# Fitting a minibinder to a sialate O-acetylesterase

A lone tryptophan stands out among the prolines, small nonpolar side chains and positive charges at this site on sialate O-acetylesterase from Alistipes sp. AF48-12. Facing it is a helical minibinder of 90 residues.

Target sequence: MHDVYGFKDIVRSSPLLDGVEYRDGAAVLTFRETADGLSSGDGKPLSGFSVAGEDRRFHPATATVNPDGVGVTVRSEAVPSPVAVRYGWANFTREANLVNSAGLPAAPFRTDEWPLPTDDDL

Starting binder: SHMLLMIGIIAYARAVQAGARDPELEELVDEVLDLMYEIVKRGIPVDEERLEHLHDRLADAFMSGNDKRFDRVMEEIKAFLREVLAENAQ

Predicted starting complex, target first:
Amino acid sequence: MHDVYGFKDIVRSSPLLDGVEYRDGAAVLTFRETADGLSSGDGKPLSGFSVAGEDRRFHPATATVNPDGVGVTVRSEAVPSPVAVRYGWANFTREANLVNSAGLPAAPFRTDEWPLPTDDDL
Amino acid sequence: SHMLLMIGIIAYARAVQAGARDPELEELVDEVLDLMYEIVKRGIPVDEERLEHLHDRLADAFMSGNDKRFDRVMEEIKAFLREVLAENAQ
């Protein structure tokens, strides 16, 4: 390593969700800052994702990196018509293993804006 | 430290969401990232339990969309990192 980037430059290179499309029983995600492609950081199947249908009940989901290296397709047999995806959320934080080719982890995200029931009630 | 990196990633993600419309947030995030850089560059040990707690609170605020709580936790992170650097300035 001849150069040391500032922490700011490293963080700017982490993958960020750029878009989502729901089709064919899946959520198709697109990311920016993917470097030479997305992968799991630990060599295991991608994890840390959940999906919900119109009933707003989230289930663990399977995820695969799309052939373009910038997308991820997410689905669950429990959710035949997904309308929302979450990554690195609550119980899935420690399972989240999505990285780009530089080894930088993706930021957590959700695609829904549904009210969360707990913060202001406690 | 993994927790420093994750806090930085969440902070940057929030700044990207806000865009140019919240220059005070952008400045706050830049300050926190600069403090983290100094800590990492100097190899200063940081209380990992305290970092994990701050990370969890920041992530919860980020995911909930509670911008005021997010800013408050970021200020707490900034204050904590400044304290770490001050204790190791010698």

All structures and binding outcomes here are computed predictions, not measurements. Each candidate alters the best design so far, and its changes carry forward only if it comes out ahead.

## 1. Positions 40 and 62

What happens on changing the binder's valine 40 to tyrosine and phenylalanine 62 to leucine? The valine grazes target Phe7, and the phenylalanine rests on target Pro108.

Prediction: Affinity is about the same. Tyr40 settles against target Phe7, while Leu62 only skims target Trp89 and Pro108. The binder shifts, and its gains and losses may cancel.

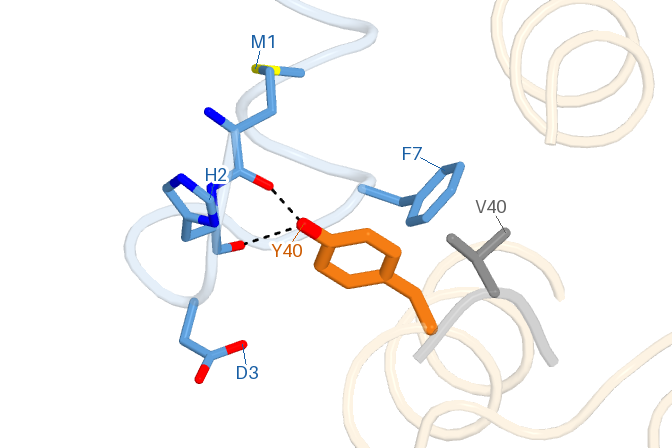
Valine 40 (gray) to tyrosine (orange), with target residues including Phe7 in blue. The close-ups each come from a single predicted structure, whose polar contacts are dashed; a bond that most other predictions lack is treated as absent in the text.

## 2. Positions 9 and 64

What about isoleucine 9 to tyrosine with serine 64 to tryptophan? Ile9, in helix 1, nestles against target Ser14, Pro105 and Ala107. Ser64, in helix 3, brushes target Trp89, Arg110, Leu116 and Asp119.

Prediction: The pair is expected to hurt. No reliable bound arrangement emerges. Crowding is plausible, but neither large ring can be singled out.

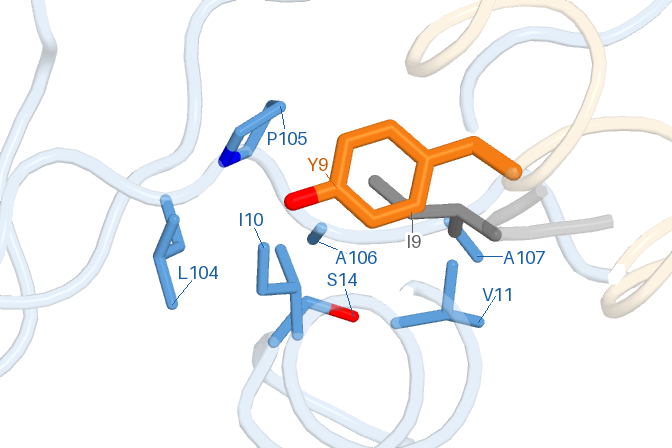
Isoleucine 9 to tyrosine, near target Ser14, Pro105 and Ala107.

## 3. Position 37

How does tyrosine 37 to leucine fare? This helix 2 ring lies against target Gly6 and Phe7.

Prediction: The candidate comes out level. Leucine still meets target Phe7, suggesting that the ring is dispensable.

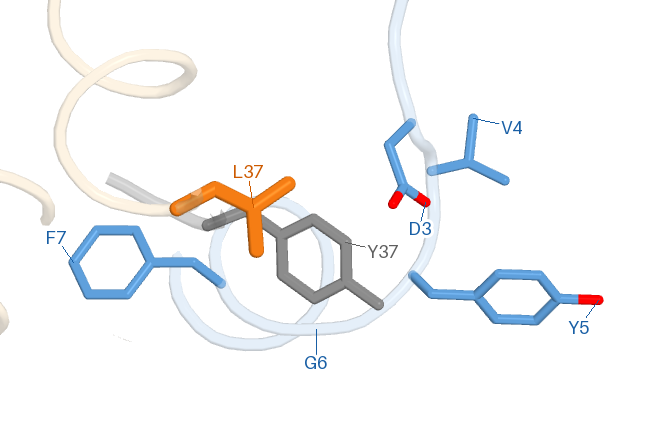
Tyrosine 37 to leucine, beside target Gly6 and Phe7.

## 4. Positions 12 and 52

What follows from tyrosine 12 to arginine and glutamate 52 to methionine? Tyr12 touches target Val11, Arg12 and Leu16, while Glu52 forms a salt bridge with target Arg94.

Prediction: Binding is essentially unchanged. The new arginine keeps the packing and hydrogen-bonds to the target backbone at Val11, Arg12 and Ser14. Methionine gives up the salt bridge, possibly offsetting that gain.

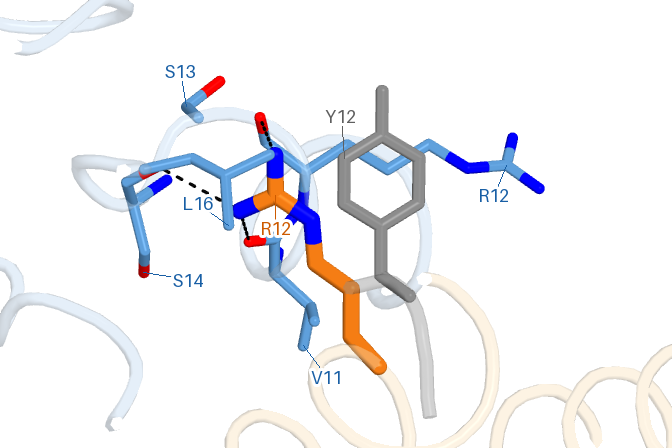
Tyrosine 12 to arginine, with target Val11, Arg12, Ser14 and Leu16.

## 5. Position 9

What does isoleucine 9 to lysine do? The isoleucine sits against target Ser14, Pro105 and Ala107.

Prediction: Affinity is far lower, and the binder cannot be placed with confidence. Burying a charge against this largely nonpolar patch probably costs too much.

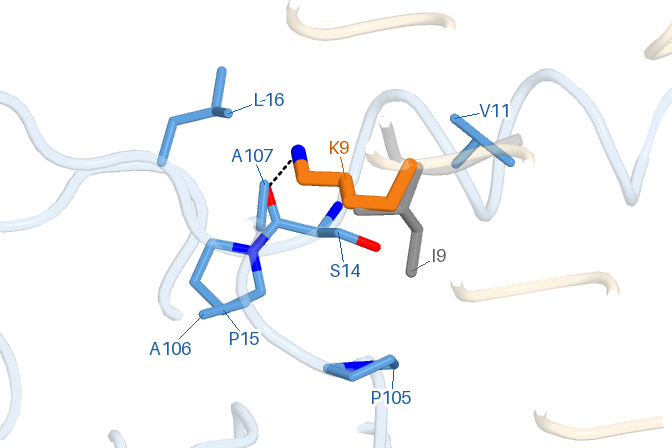
Isoleucine 9 to lysine, near target Ser14, Pro105 and Ala107.

## 6. Positions 62 and 64

How do phenylalanine 62 to tyrosine and serine 64 to tyrosine fare together? Phe62 leans on target Pro108, and Ser64 lightly meets the target around Trp89 and Leu116.

Prediction: Little difference is expected. Tyr62 keeps its packing and hydrogen-bonds to the backbone of target Pro108, while Tyr64 lies against target Trp89 and Leu116. The added contacts leave the flat result unexplained.

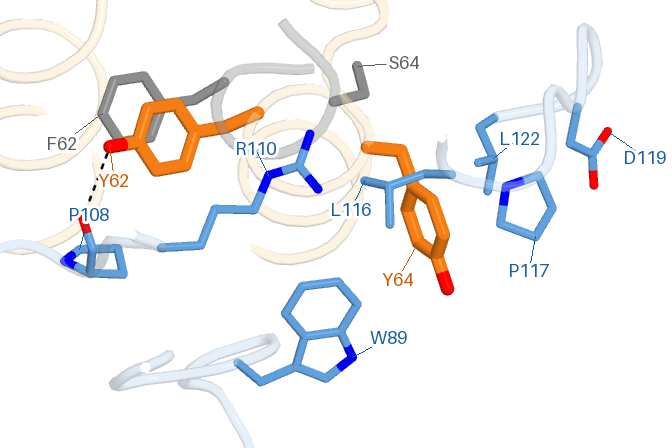
Serine 64 and phenylalanine 62 to tyrosine, with target Trp89, Pro108 and Leu116.

## 7. Position 69

What comes of arginine 69 to histidine? This helix 4 arginine just reaches target Asp119 and Asp120.

Prediction: Affinity holds steady. Histidine finds no lasting partner, and binder Met63 loses touch with target Pro108. The arginine's faint contacts seem to matter little.

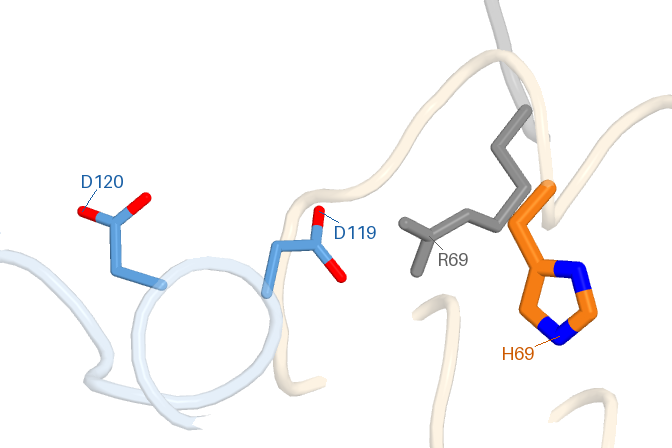
Arginine 69 to histidine, near target Asp119 and Asp120.

## 8. Position 69

And arginine 69 to glutamine, at the same glancing contact with target Asp119 and Asp120?

Prediction: This also comes out level. Glutamine makes no stable target contact, so a positive charge here appears optional.

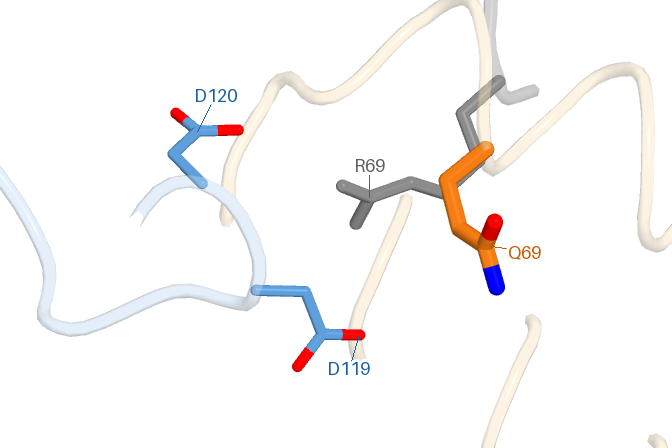
Arginine 69 to glutamine, near target Asp119 and Asp120.

## 9. Position 37

What does tyrosine 37 to glutamate do? The tyrosine rests against target Gly6 and Phe7.

Prediction: The change is expected to help greatly, giving a new best design so far. Glu37 fits against target Gly6, Phe7 and Lys8 and hydrogen-bonds to the backbone of Phe7 and Lys8. Binder Leu4, Leu33 and Asp34 gain packing against target Phe7, Val11 and Lys8, respectively.

A target helix begins here, and the first turn of a helix has free backbone NH groups. A carboxylate can cap them, which likely explains its predicted advantage over both tyrosine and leucine.

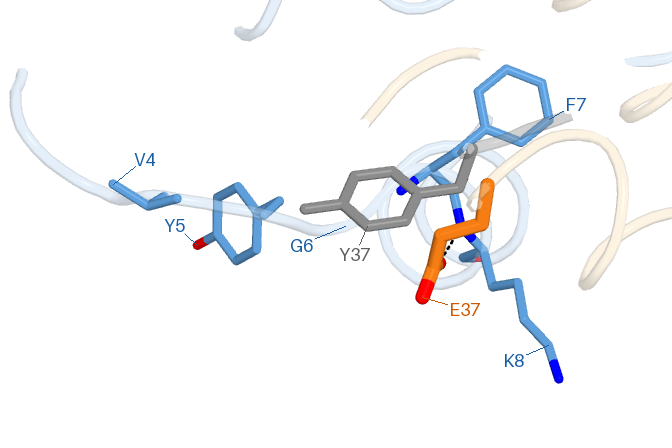
Tyrosine 37 to glutamate, with target Gly6, Phe7 and Lys8.

## 10. Position 30

With Glu37 in place, what about aspartate 30 to glutamate? The aspartate forms a salt bridge with target Lys8.

Prediction: Binding stays much the same. Glu30 pairs with target Arg12 as well as Lys8, but ordering a longer side chain may cancel the benefit.

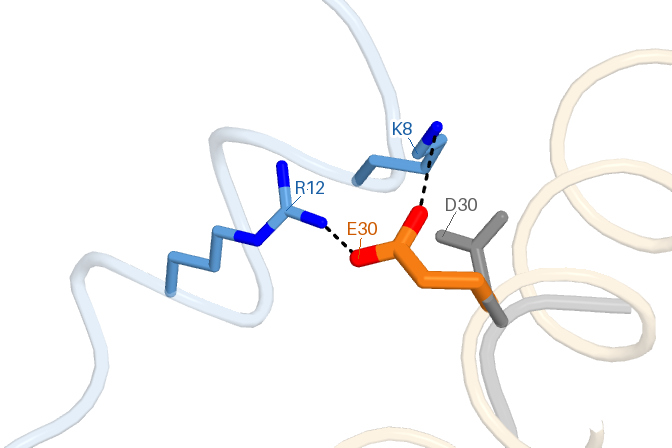
Aspartate 30 to glutamate, with target Lys8 and Arg12.

## 11. Positions 36 and 62

What follows from methionine 36 to asparagine and phenylalanine 62 to serine? Met36 touches target Phe7, and Phe62 now lies against target Trp89 and Pro108.

Prediction: The candidate comes out behind. Asn36 still meets target Phe7, but Ser62 hardly reaches the old ring's partners. Lost hydrophobic packing is the likely cause, at either position or both.

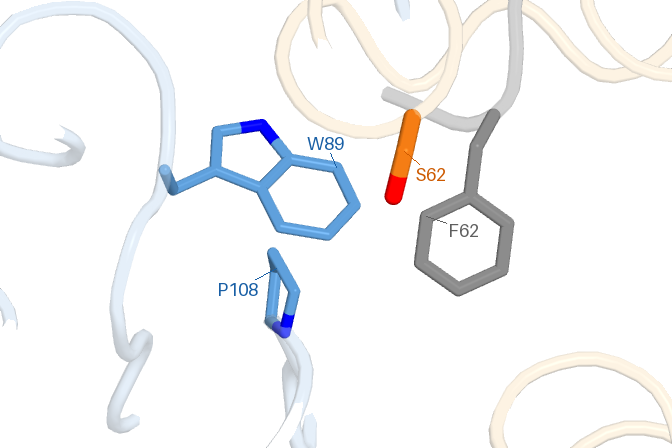
Phenylalanine 62 to serine, with target Trp89 and Pro108.

## 12. Position 34

How does aspartate 34 to tyrosine fare? The aspartate lies along target Lys8 and pairs with its charge.

Prediction: Affinity is lower. Tyr34 has no steady partner, and binder Glu37 loses its hydrogen bonds to the target backbone. The salt bridge may help hold that neighboring cap in place.

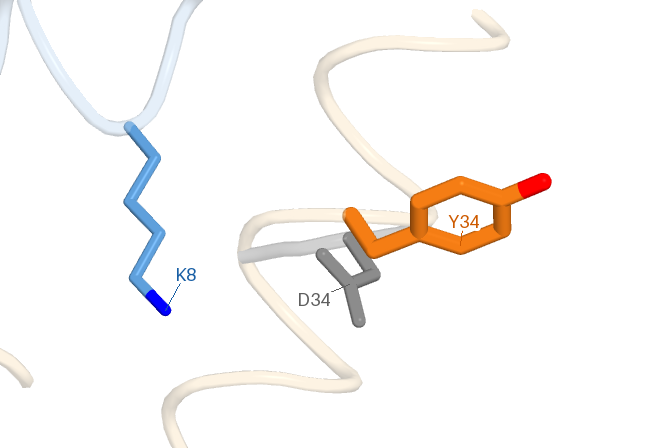
Aspartate 34 to tyrosine, beside target Lys8.

## 13. Position 69

What about arginine 69 to tyrosine? In the best design so far, the arginine forms a salt bridge with target Asp119.

Prediction: No real shift is expected. Tyrosine makes no lasting target contact, suggesting that this peripheral bridge is worth little.

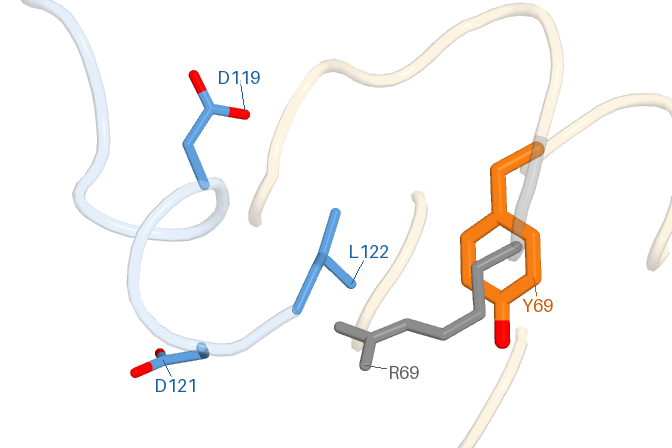
Arginine 69 to tyrosine, near target Asp119, Asp121 and Leu122.

## 14. Positions 26 and 59

What comes of glutamate 26 to tyrosine and alanine 59 to histidine? Neither original residue consistently touches the target.

Prediction: The pair comes out ahead, and both changes carry forward. His59 hydrogen-bonds to the backbone of target Gly88 and rests on target Pro108, while Tyr26 has no stable partner. Binder Val16 also regains target Leu16. Histidine looks the likelier contributor, though neither change is tested alone.

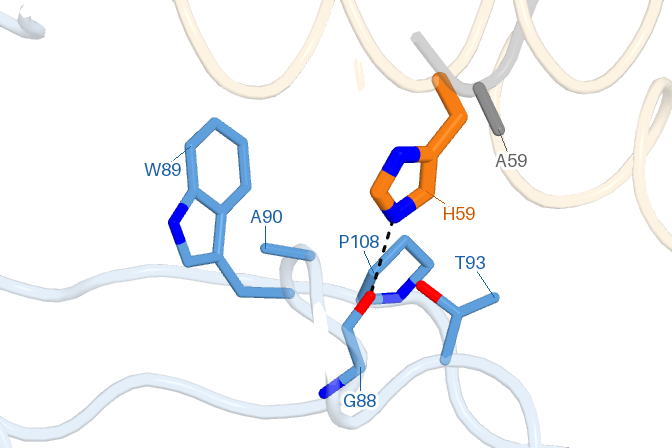
Alanine 59 to histidine, with target Gly88, Trp89 and Pro108.

## 15. Positions 30 and 37

How do aspartate 30 to serine and glutamate 37 to aspartate fare? Asp30 now bridges target Lys8 and Arg12, and Glu37 bonds to the backbone of target Phe7 and Lys8.

Prediction: Together they are expected to hurt. Ser30 offers only a hydrogen bond to target Lys8. Asp37 keeps the backbone bond to target Phe7 but loses Lys8. Lost charge, shorter reach or both could be responsible.

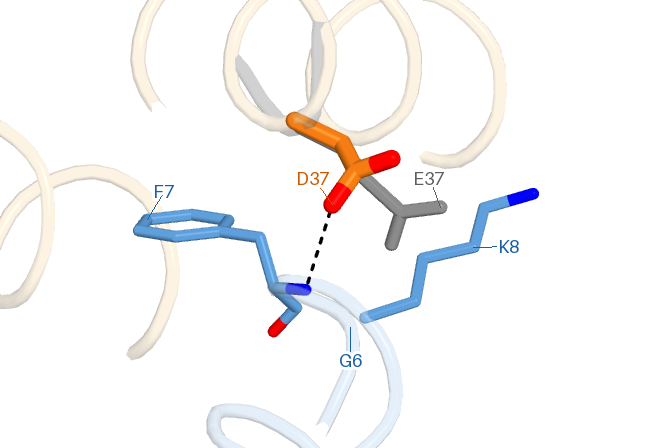
Glutamate 37 to aspartate, with target Gly6, Phe7 and Lys8.

## 16. Position 64

What does serine 64 to proline do? The serine grazes target Trp89, Arg110 and Leu116.

Prediction: The change is predicted to impair binding. Pro64 only brushes target Arg110, and binder Met63 slips off target Pro108. Since candidate 6 tolerates tyrosine here, proline's tendency to distort a helix is a plausible cause.

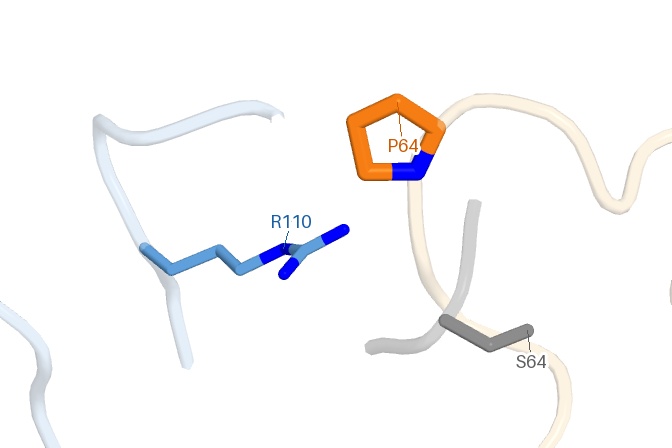
Serine 64 to proline near target Arg110, with the old binder overlaid on the new pose.

## 17. Position 59

What about histidine 59 to tyrosine? The histidine bonds to the backbone of target Gly88 and touches target Pro108.

Prediction: The two come out about even, so histidine stays. Tyrosine keeps those interactions and adds target Thr93. Either polar ring seems to serve.

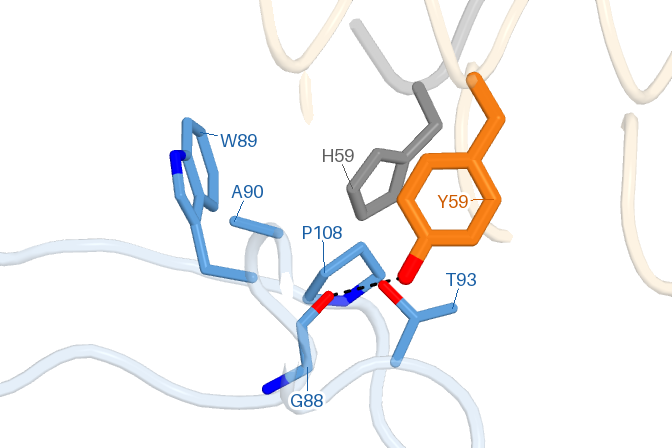
Histidine 59 to tyrosine, with target Gly88, Thr93 and Pro108.

## 18. Position 67

How does aspartate 67 to histidine fare? This helix 4 aspartate has no regular contact with the target.

Prediction: Affinity is higher, and the change is kept. Histidine has no regular target partner either, so the contacts do not explain the gain.

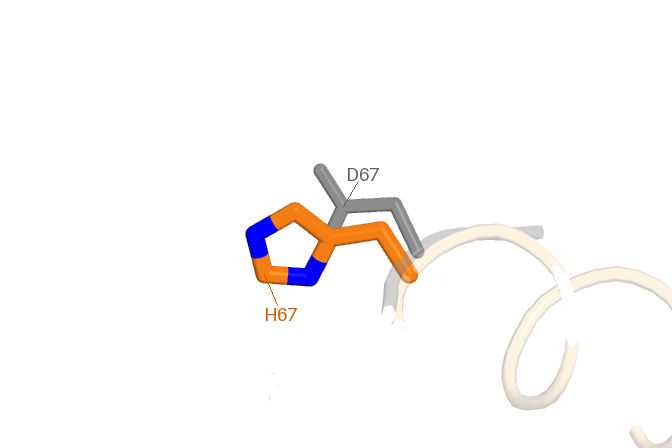
Aspartate 67 to histidine, with no target residue close enough to show.

## What this target wants

Candidate 18 is the best overall, with predicted affinity far above the start. It carries glutamate 26 to tyrosine, tyrosine 37 to glutamate, alanine 59 to histidine and aspartate 67 to histidine.

Final binder: SHMLLMIGIIAYARAVQAGARDPELYELVDEVLDLMEEIVKRGIPVDEERLEHLHDRLHDAFMSGNHKRFDRVMEEIKAFLREVLAENAQ

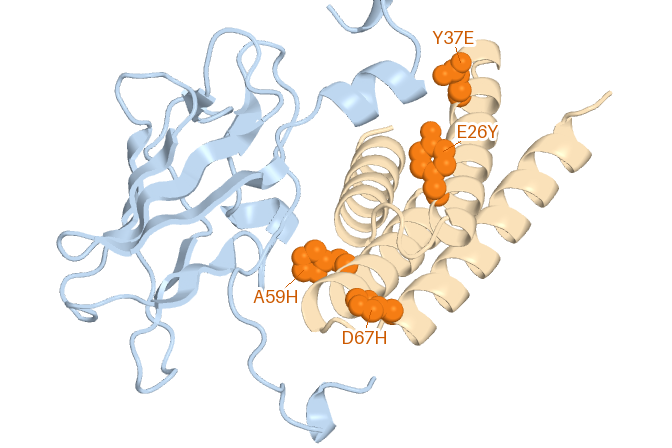
The final complex, with the target pale blue, the binder pale orange and the changed side chains as orange spheres.

The predictions favor an acidic face on binder helix 2. Above all, they favor glutamate at 37, long enough to reach the backbone of target Phe7 and Lys8. Supporting it are aspartate at 34, facing target Lys8, and either acid at 30, facing target Lys8 and Arg12.

Elsewhere, they favor keeping nonpolar Ile9 against target Pro105 and Ala107, and a hydrogen-bonding ring at 59 beside target Gly88. Substantial, largely nonpolar side chains at 36 and 62 appear to suit target Phe7 and Pro108. Binder Met63, never varied, lies against target Trp89, Pro108 and Phe109. Histidine is favored over aspartate at 67 for unclear reasons, while position 69 is permissive.

The predictions argue against lysine at 9, tyrosine at 34 and proline at 64. They also disfavor the paired changes that put large rings at 9 and 64, small polar residues at 36 and 62, or shorter side chains at 30 and 37.